Student: The target is an HTH hxlR-type domain-containing protein from Alphaproteobacteria.

Target sequence: MGRAALSTQICTVARAAALVGDEWTIMILREMFLGTHRFDDFLRQTGMSSHLLSQRLKKLETAGVVRRAAYSQRPPRYEYRLTEMGRALWPVVISLKQWGDRWLGDGETPIGLVHKGCGAVTEPRMTCPECGEPMDAHDSEARLSQGFYDERQRAGKQT

Starting minibinder: MTEAIRIVEEAIKDLFARQKALFKAVFPLDDKLDEAEENGEEPDEEIVALGREYFEAAMGLTDEIEELEEILEALKSQ

Co-folded model of the target and the binder:
Amino acid sequence: MGRAALSTQICTVARAAALVGDEWTIMILREMFLGTHRFDDFLRQTGMSSHLLSQRLKKLETAGVVRRAAYSQRPPRYEYRLTEMGRALWPVVISLKQWGDRWLGDGETPIGLVHKGCGAVTEPRMTCPECGEPMDAHDSEARLSQGFYDERQRAGKQT
Amino acid sequence: MTEAIRIVEEAIKDLFARQKALFKAVFPLDDKLDEAEENGEEPDEEIVALGREYFEAAMGLTDEIEELEEILEALKSQ
């Protein structure tokens, strides 16, 4: 396959996967949404080697997904916090959770979500902003940009 | 070629061990800083500086290890 590296493709899904699509980065994001901030706590909760964790955290920091919590002049607690860009990954992590609960779980979710606004234990779902109705794979279709369409056509001809 | 591969592999192994040791050295320093905070005390500035030095050194070894891993991959692909 003579395609460019995922990070340089036209498809933004490919670029996102190159940045956050590995299992360890997903576990780091899960931990950050659970309130884990310190390097040694990440090690304990994920079981990663210290090298792998440091490598992934540097990658996320360089990309602007996380930042070190050194804004205070007090001693650094070796803390990592999600940026606004990083918090925008919440729907990605929750979608993985909901899919995993349904297809890979044994009935009880390990992680309940509480909507602070209404107090309910709940499950978010996608809705169309134009009409407010739920959306899923059955009632949506993709329209490709010309650039991505052309990229796909070139790949198909390289057999 | 095999000797070059072995030399690089040994260097990577040494850097991993050093990195692990540096992270482990940070934890007791961090505990002392946590204790001072819990007691309402000012943090010991020497402990702050040492903890920061060790953590930054450990994080910096990630780049060195990655550089050697790239060299190793190139040697193995010849």

All structures and binding outcomes here are computed, not measured.

What happens with p.Asp30Asn and p.Pro43Leu in the binder? Asp30 forms salt bridges with target Arg38 and Arg77 and contacts Tyr78, while Pro43 rests on target Pro75.

Tutor: Predicted affinity is lower, so the starting design remains the incumbent. The mutant cannot be placed reliably, and neither change can be singled out.

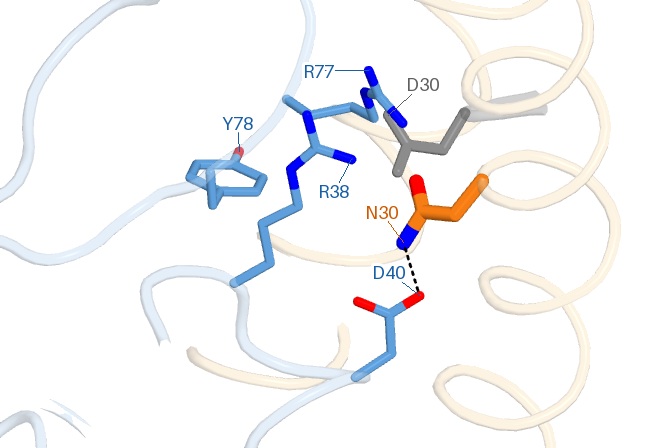
The p.Asp30Asn site near target Arg38, Asp40, Arg77 and Tyr78, with the old side chain gray, the new one orange and target residues blue. Here and below, any dashes link polar atoms that lie close in one sampled model; the text counts only contacts that most of the models share.

Student: What about p.Phe16His, p.Arg52Tyr and p.Ile65Val? Phe16 and Ile65 lie against target His51, and Arg52 makes a backbone hydrogen bond to target Tyr78.

Tutor: Predicted affinity is about the same, and the incumbent stays. Those contacts survive, perhaps explaining the tolerance. Tyr52 adds packing against target Tyr78, while binder Thr62 loses target His51.

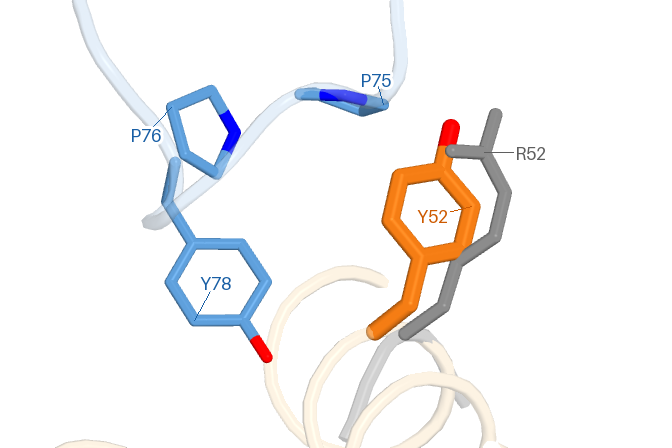
The p.Arg52Tyr change beside target Pro75, Pro76 and Tyr78.

Student: And p.Gln19Glu, p.Phe55Tyr and p.Met59Trp? Gln19 contacts target His51 and hydrogen-bonds to Ser54. Phe55 meets target Phe39 and Tyr78, and Met59 meets target Ser54 and Lys58.

Tutor: This mutant is expected to be a weaker binder and is dropped. Its pose is uncertain, so blaming the added charge or bulk would be guesswork.

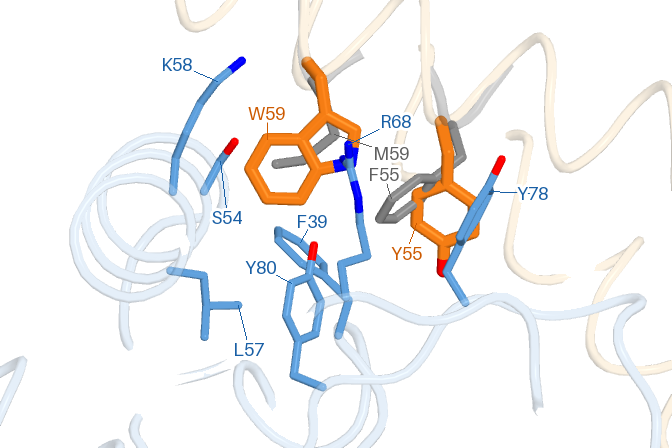
The p.Met59Trp and p.Phe55Tyr changes near target Phe39, Ser54, Lys58 and Tyr78.

Student: Suppose p.Phe55Tyr comes with p.Phe27His, whose original ring sits against target Asp40?

Tutor: The pair is predicted to weaken binding and is not kept. No dependable pose emerges. Both rings become more polar, which may make them costlier to bury.

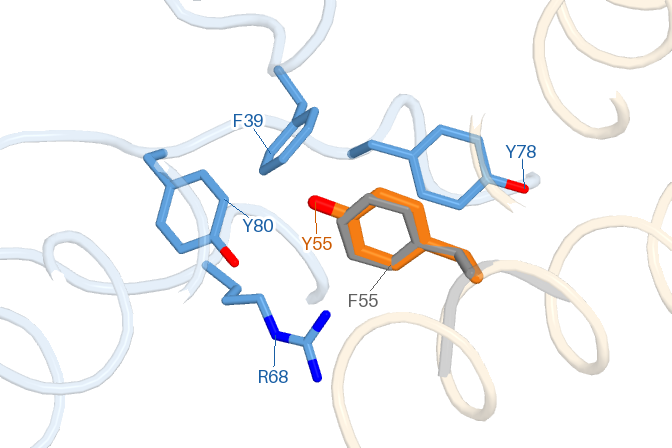
The p.Phe55Tyr change, overlaid on the earlier design's pose, near target Phe39, Arg68, Tyr78 and Tyr80.

Student: How about p.Lys20Asp and p.Arg52Gln? Lys20, in the first helix, grazes target Ser50, and Arg52, in the second, has that backbone bond to target Tyr78.

Tutor: Predicted affinity is higher, making this the incumbent. The contacts don't explain it: Asp20 only brushes target Ser50, Gln52 only brushes target Pro76 and Tyr78, and binder Thr62 loses target His51. Shedding positive charge may suit this arginine-rich target surface.

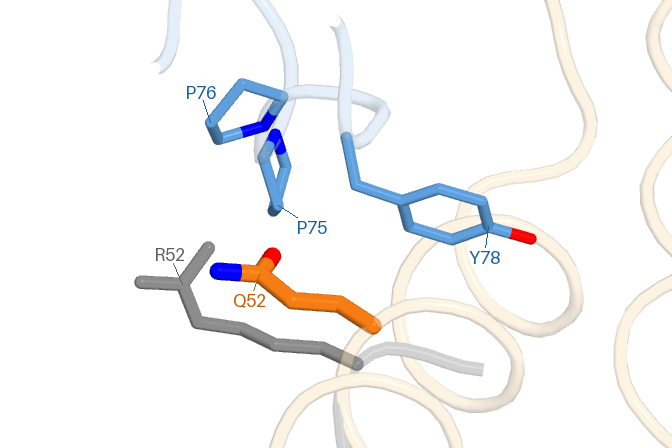
The p.Arg52Gln change beside target Pro75, Pro76 and Tyr78.

Student: What does p.Phe55Tyr do alone, given that Phe55 lies against target Phe39 and Tyr78?

Tutor: It is expected to give a weaker binder, so Phe55 stays. The pose is unreliable, but the only addition is a hydroxyl, suggesting that this aromatic patch lacks room or a partner for it. That could also contribute to both earlier Tyr55 results.

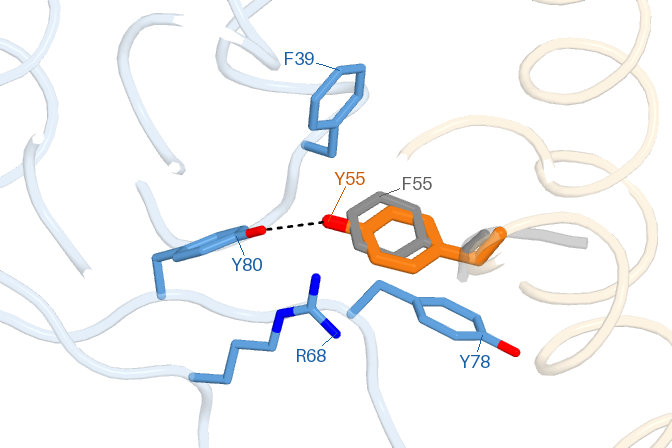
The p.Phe55Tyr change among target Phe39, Arg68, Tyr78 and Tyr80.

Student: What of p.Phe23Ser, p.Asp34Trp and p.Phe55Leu? Phe23 covers target Phe39, Ser50 and Ser54, Asp34 pairs with target Arg38 and Arg77, and Phe55 has its aromatic neighbors.

Tutor: Predicted affinity is far lower, and the incumbent stands. There is no trustworthy pose. Removing two rings and an acid probably costs both packing and charge pairing, in unknown shares.

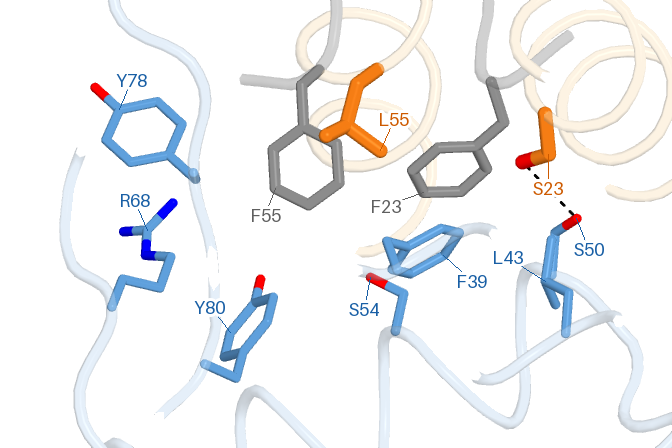
The p.Phe23Ser and p.Phe55Leu changes around target Phe39, Ser50, Ser54 and Tyr78.

Student: And p.Gln19Ser with p.Asp63Glu? Gln19 reaches target His51 and Ser54, while Asp63 forms a salt bridge with target Lys58.

Tutor: These are predicted to weaken binding greatly and are discarded. The placement is doubtful. Serine may be too short or glutamate too long for the original partners.

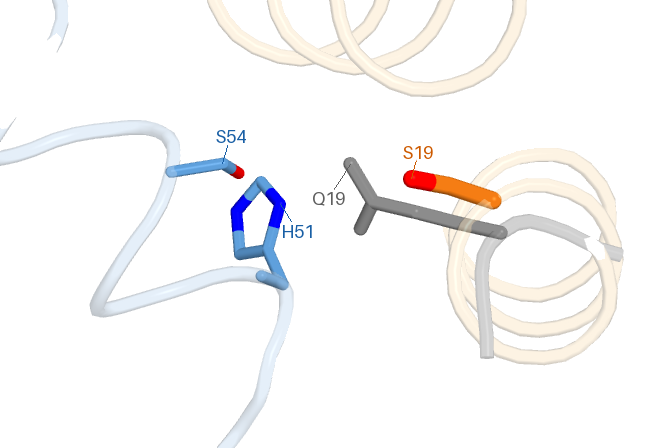
The p.Gln19Ser change near target His51 and Ser54.

Student: What about p.Asp30Asn alone? In the incumbent, Asp30 sits near the like-charged target Asp40 and makes a backbone hydrogen bond to target Arg77.

Tutor: Predicted affinity is essentially unchanged, so Asp30 remains. Asn30 only skims target Arg38, Asp40 and Arg77, and binder Leu33 loses target Arg77. Relief from repulsion may offset the lost contacts.

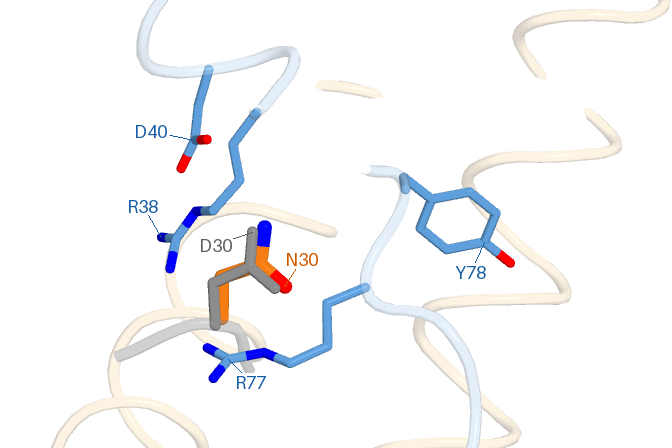
The p.Asp30Asn change among target Arg38, Asp40, Arg77 and Tyr78.

Student: How do p.Phe16Ile, p.Glu56Asp and p.Thr62Val fare? Phe16 contacts target His51, Glu56 pairs with target Arg68, and Thr62 hydrogen-bonds to target Ser54 while touching Gln55 and Lys58.

Tutor: This mutant is expected to be a much stronger binder and becomes the incumbent. Ile16 and Asp56 keep their partners, and Val62 nestles against all three of its own. Binder Glu69 gains a hydrogen bond to target Gln55 as binder Glu66 loses one, and Met59 loses target Lys58. Swapping threonine's hydroxyl for a methyl may improve packing, but the credit belongs to the trio.

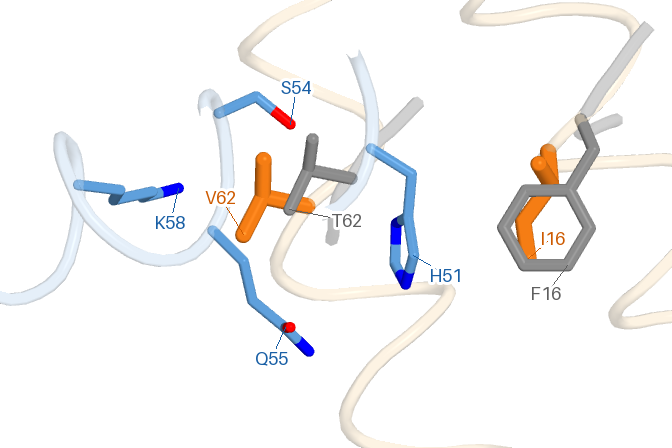
The p.Thr62Val and p.Phe16Ile changes beside target His51, Ser54, Gln55 and Lys58.

Student: What about p.Phe23Ser by itself, replacing the ring over target Phe39, Ser50 and Ser54?

Tutor: Predicted affinity is much lower, so Phe23 stays. Ser23 hardly reaches target Phe39 and Ser50. Binder Gln19 shifts from target Ser54 to His51, Met59 regains target Lys58, and Glu69 loses its bond. Serine probably leaves a hollow where the ring buried nonpolar surface.

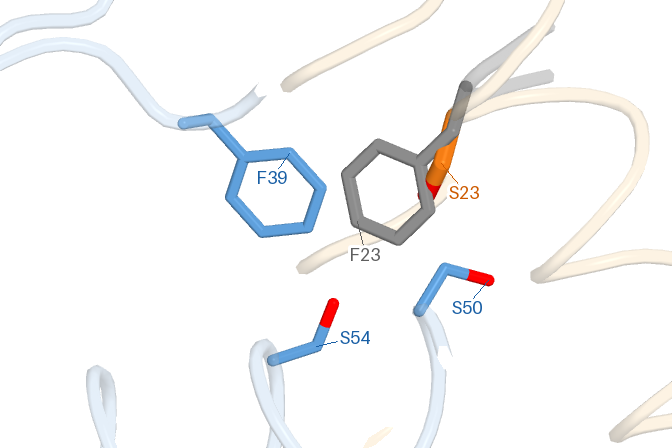
The p.Phe23Ser change near target Phe39, Ser50 and Ser54.

Student: And p.Pro43Leu alone? This proline, in the loop between the binder's helices, now just grazes target Arg74.

Tutor: It is predicted to strengthen binding and joins the incumbent. Leu43 lies against target Arg74, Pro75 and Arg77, and binder Glu45 also reaches Pro75. Binder Phe55 trades target Tyr78 for Tyr80, and Gln52 loses a backbone bond to Tyr78. Leucine's reach probably lets it cover the target loop's proline and arginine stems. Its different showing alongside p.Asp30Asn suggests that context matters.

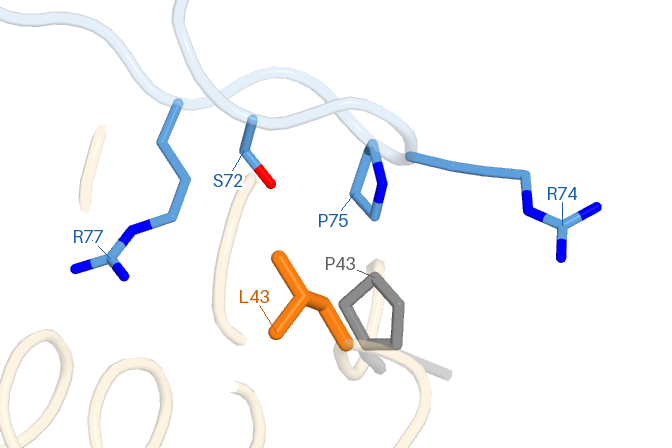
The p.Pro43Leu change beside target Ser72, Arg74, Pro75 and Arg77.

Student: What about p.Phe55Leu with p.Glu66Gln? Phe55 now contacts target Phe39, Arg68 and Tyr80, and Glu66 leans on target Gln55.

Tutor: A far weaker binder is expected, so neither is kept. Both new residues lack steady contacts, and binder Gln52 loses target Pro76 and Tyr78. Leucine may fill the aromatic patch poorly, though the lost charge could matter too.

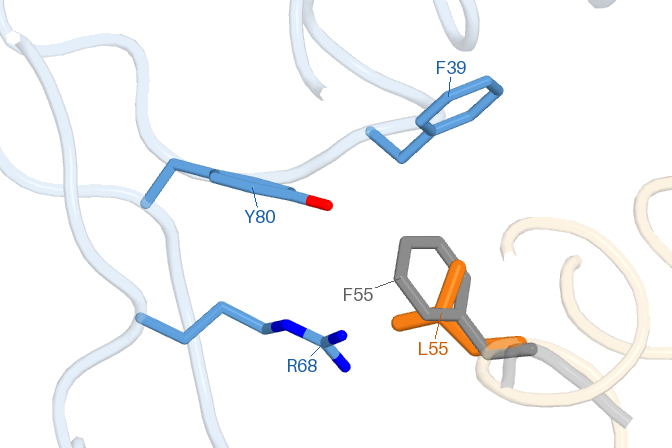
The p.Phe55Leu change near target Phe39, Arg68 and Tyr80.

Student: And p.Val48Asp, where the valine sits on target Pro75?

Tutor: Predicted affinity falls sharply, and Val48 is retained. Asp48 makes only glancing contacts with target Pro75, Arg77 and Tyr78. Binder Leu43, Glu45 and Gln52 each lose a contact with the target loop, although Phe55 regains target Tyr78. A charged group probably pays to shed water against proline's nonpolar ring.

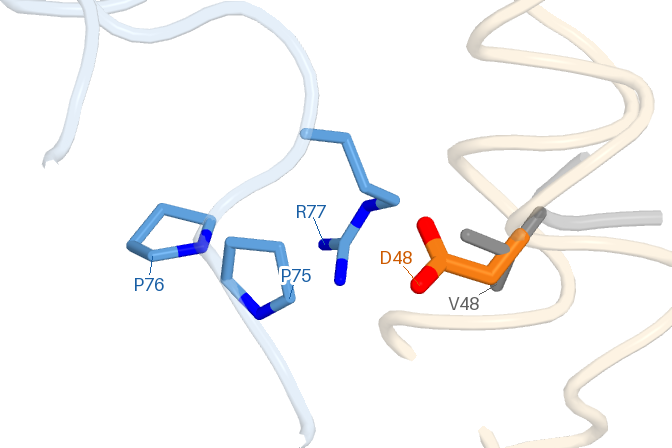
The p.Val48Asp change near target Pro75, Pro76 and Arg77.

Student: What do p.Glu37Arg and p.Glu42His do? Glu37 hydrogen-bonds to target Ser72 and pairs with Arg77, while Glu42 brushes target Arg74.

Tutor: They are predicted to weaken binding substantially, leaving the incumbent in place. Arg37 puts positive charge beside target Arg77, His42 has no lasting contact, and binder Leu43, Glu45 and Gln52 again lose loop contacts. Repulsion replacing attraction is a likely contributor.

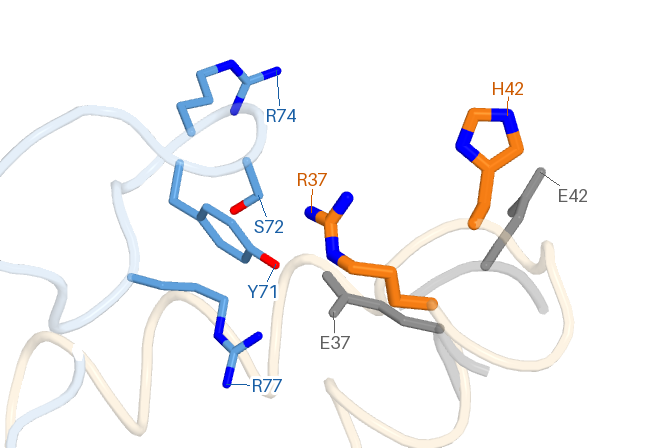
The p.Glu37Arg and p.Glu42His changes near target Tyr71, Ser72, Arg74 and Arg77.

Student: How about p.Arg18Glu and p.Ile65Leu? Arg18 has no steady target partner, and Ile65 touches target His51.

Tutor: Predicted affinity holds roughly level, and the incumbent stays. Glu18 also lacks a partner, Leu65 keeps target His51, and binder Glu37 adds packing against target Arg77. Similar aliphatic side chains seem interchangeable at position 65.

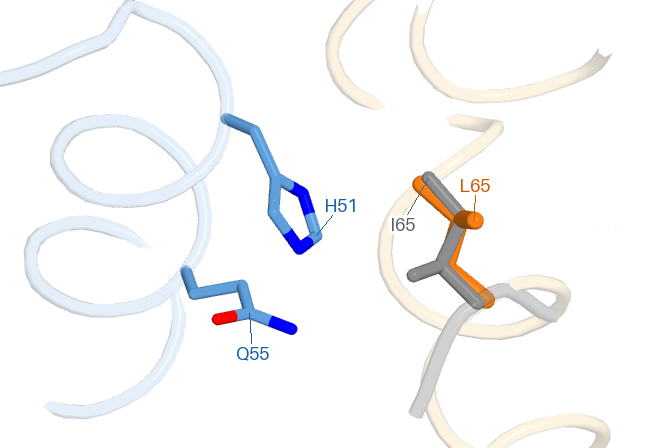
The p.Ile65Leu change beside target His51 and Gln55.

Student: And p.Phe27Ala, p.Asp30Asn and p.Leu50Gln? Phe27 contacts target Asp40 and Leu43, Asp30 now pairs with target Arg77, and Leu50 has no steady partner.

Tutor: Binding is predicted to stay much the same, and none is adopted. Ala27 scarcely reaches target Asp40, Gln50 still has no partner, and Asn30 hydrogen-bonds to target Asp40 and Arg77. Either the ring is dispensable or the new bonds compensate.

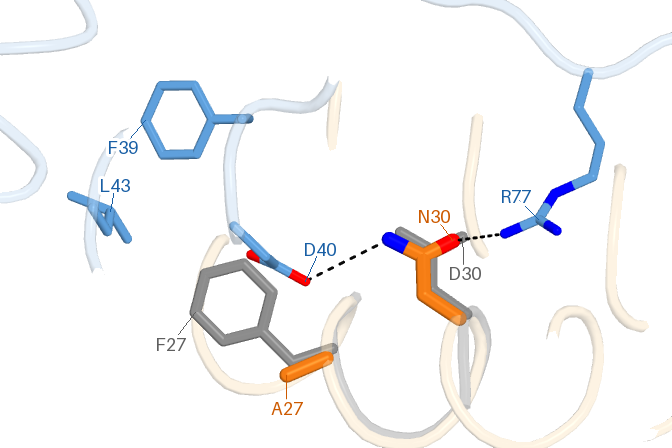
The p.Asp30Asn and p.Phe27Ala changes near target Phe39, Asp40, Leu43 and Arg77.

Student: What about reverting with p.Leu43Pro and p.Val62Thr? Binder Leu43 covers target Arg74, Pro75 and Arg77, and Val62 meets target Ser54, Gln55 and Lys58.

Tutor: Predicted affinity is far lower, so both reversions are dropped. Thr62 recovers its hydrogen bond to target Ser54, but Pro43 reaches only target Arg74. Binder Glu45 and Val48 lose target Pro75, and Asp30 loses its salt bridge. This supports the value of leucine's packing without isolating valine's contribution.

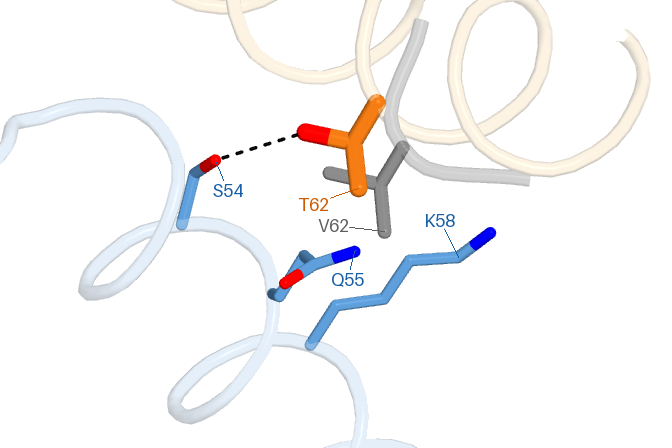
The p.Val62Thr change beside target Ser54, Gln55 and Lys58.

Student: And p.Asp34Glu, p.Glu42Lys and p.Val48Arg? Asp34 bridges target Arg38 and Arg77, Glu42 skims target Arg74, and Val48 rests on target Pro75.

Tutor: This is expected to be a much weaker binder, and the incumbent holds. Glu34 keeps only target Arg38, Lys42 has no steady contact, and Arg48 lies on target Pro75 and Pro76. Binder Asp30, Leu33 and Leu43 all lose target Arg77, despite gains for Glu37 and Phe55. Added positive charge probably suits this basic loop poorly.

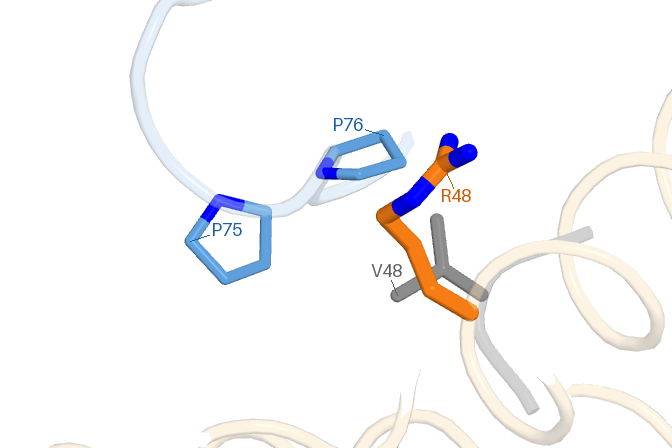
The p.Val48Arg change beside target Pro75 and Pro76.

Student: Which design comes out best?

Tutor: The one carrying p.Phe16Ile, p.Lys20Asp, p.Pro43Leu, p.Arg52Gln, p.Glu56Asp and p.Thr62Val. Its interface is confidently modelled, and its predicted affinity is far higher than the starting design's.

Final sequence: MTEAIRIVEEAIKDLIARQDALFKAVFPLDDKLDEAEENGEELDEEIVALGQEYFDAAMGLVDEIEELEEILEALKSQ

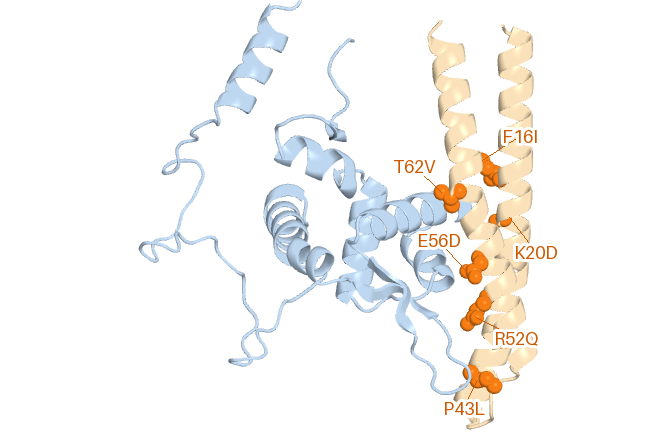
The whole final complex, with the target pale blue, the binder pale orange and side chains that differ from the start as orange spheres.

Student: So what does this target want from a binder?

Tutor: The predictions favor phenylalanines at binder positions 23 and 55 against target Phe39, with nonpolar Leu43 and Val48 on the target loop around Pro75. Single changes support those four choices. Grouped changes suggest keeping binder Val62 against the target's Ser54 helix and Gln19 bonded to Ser54. They also favor acids at binder 34 and 37 for target Arg77, at 56 for Arg68 and at 63 for Lys58. Binder positions 16, 30 and 65 look more forgiving.

The predictions argue against a small polar residue at 23, tyrosine and probably leucine at 55, charge at 48, and added positive charge facing the target's arginine-rich loop.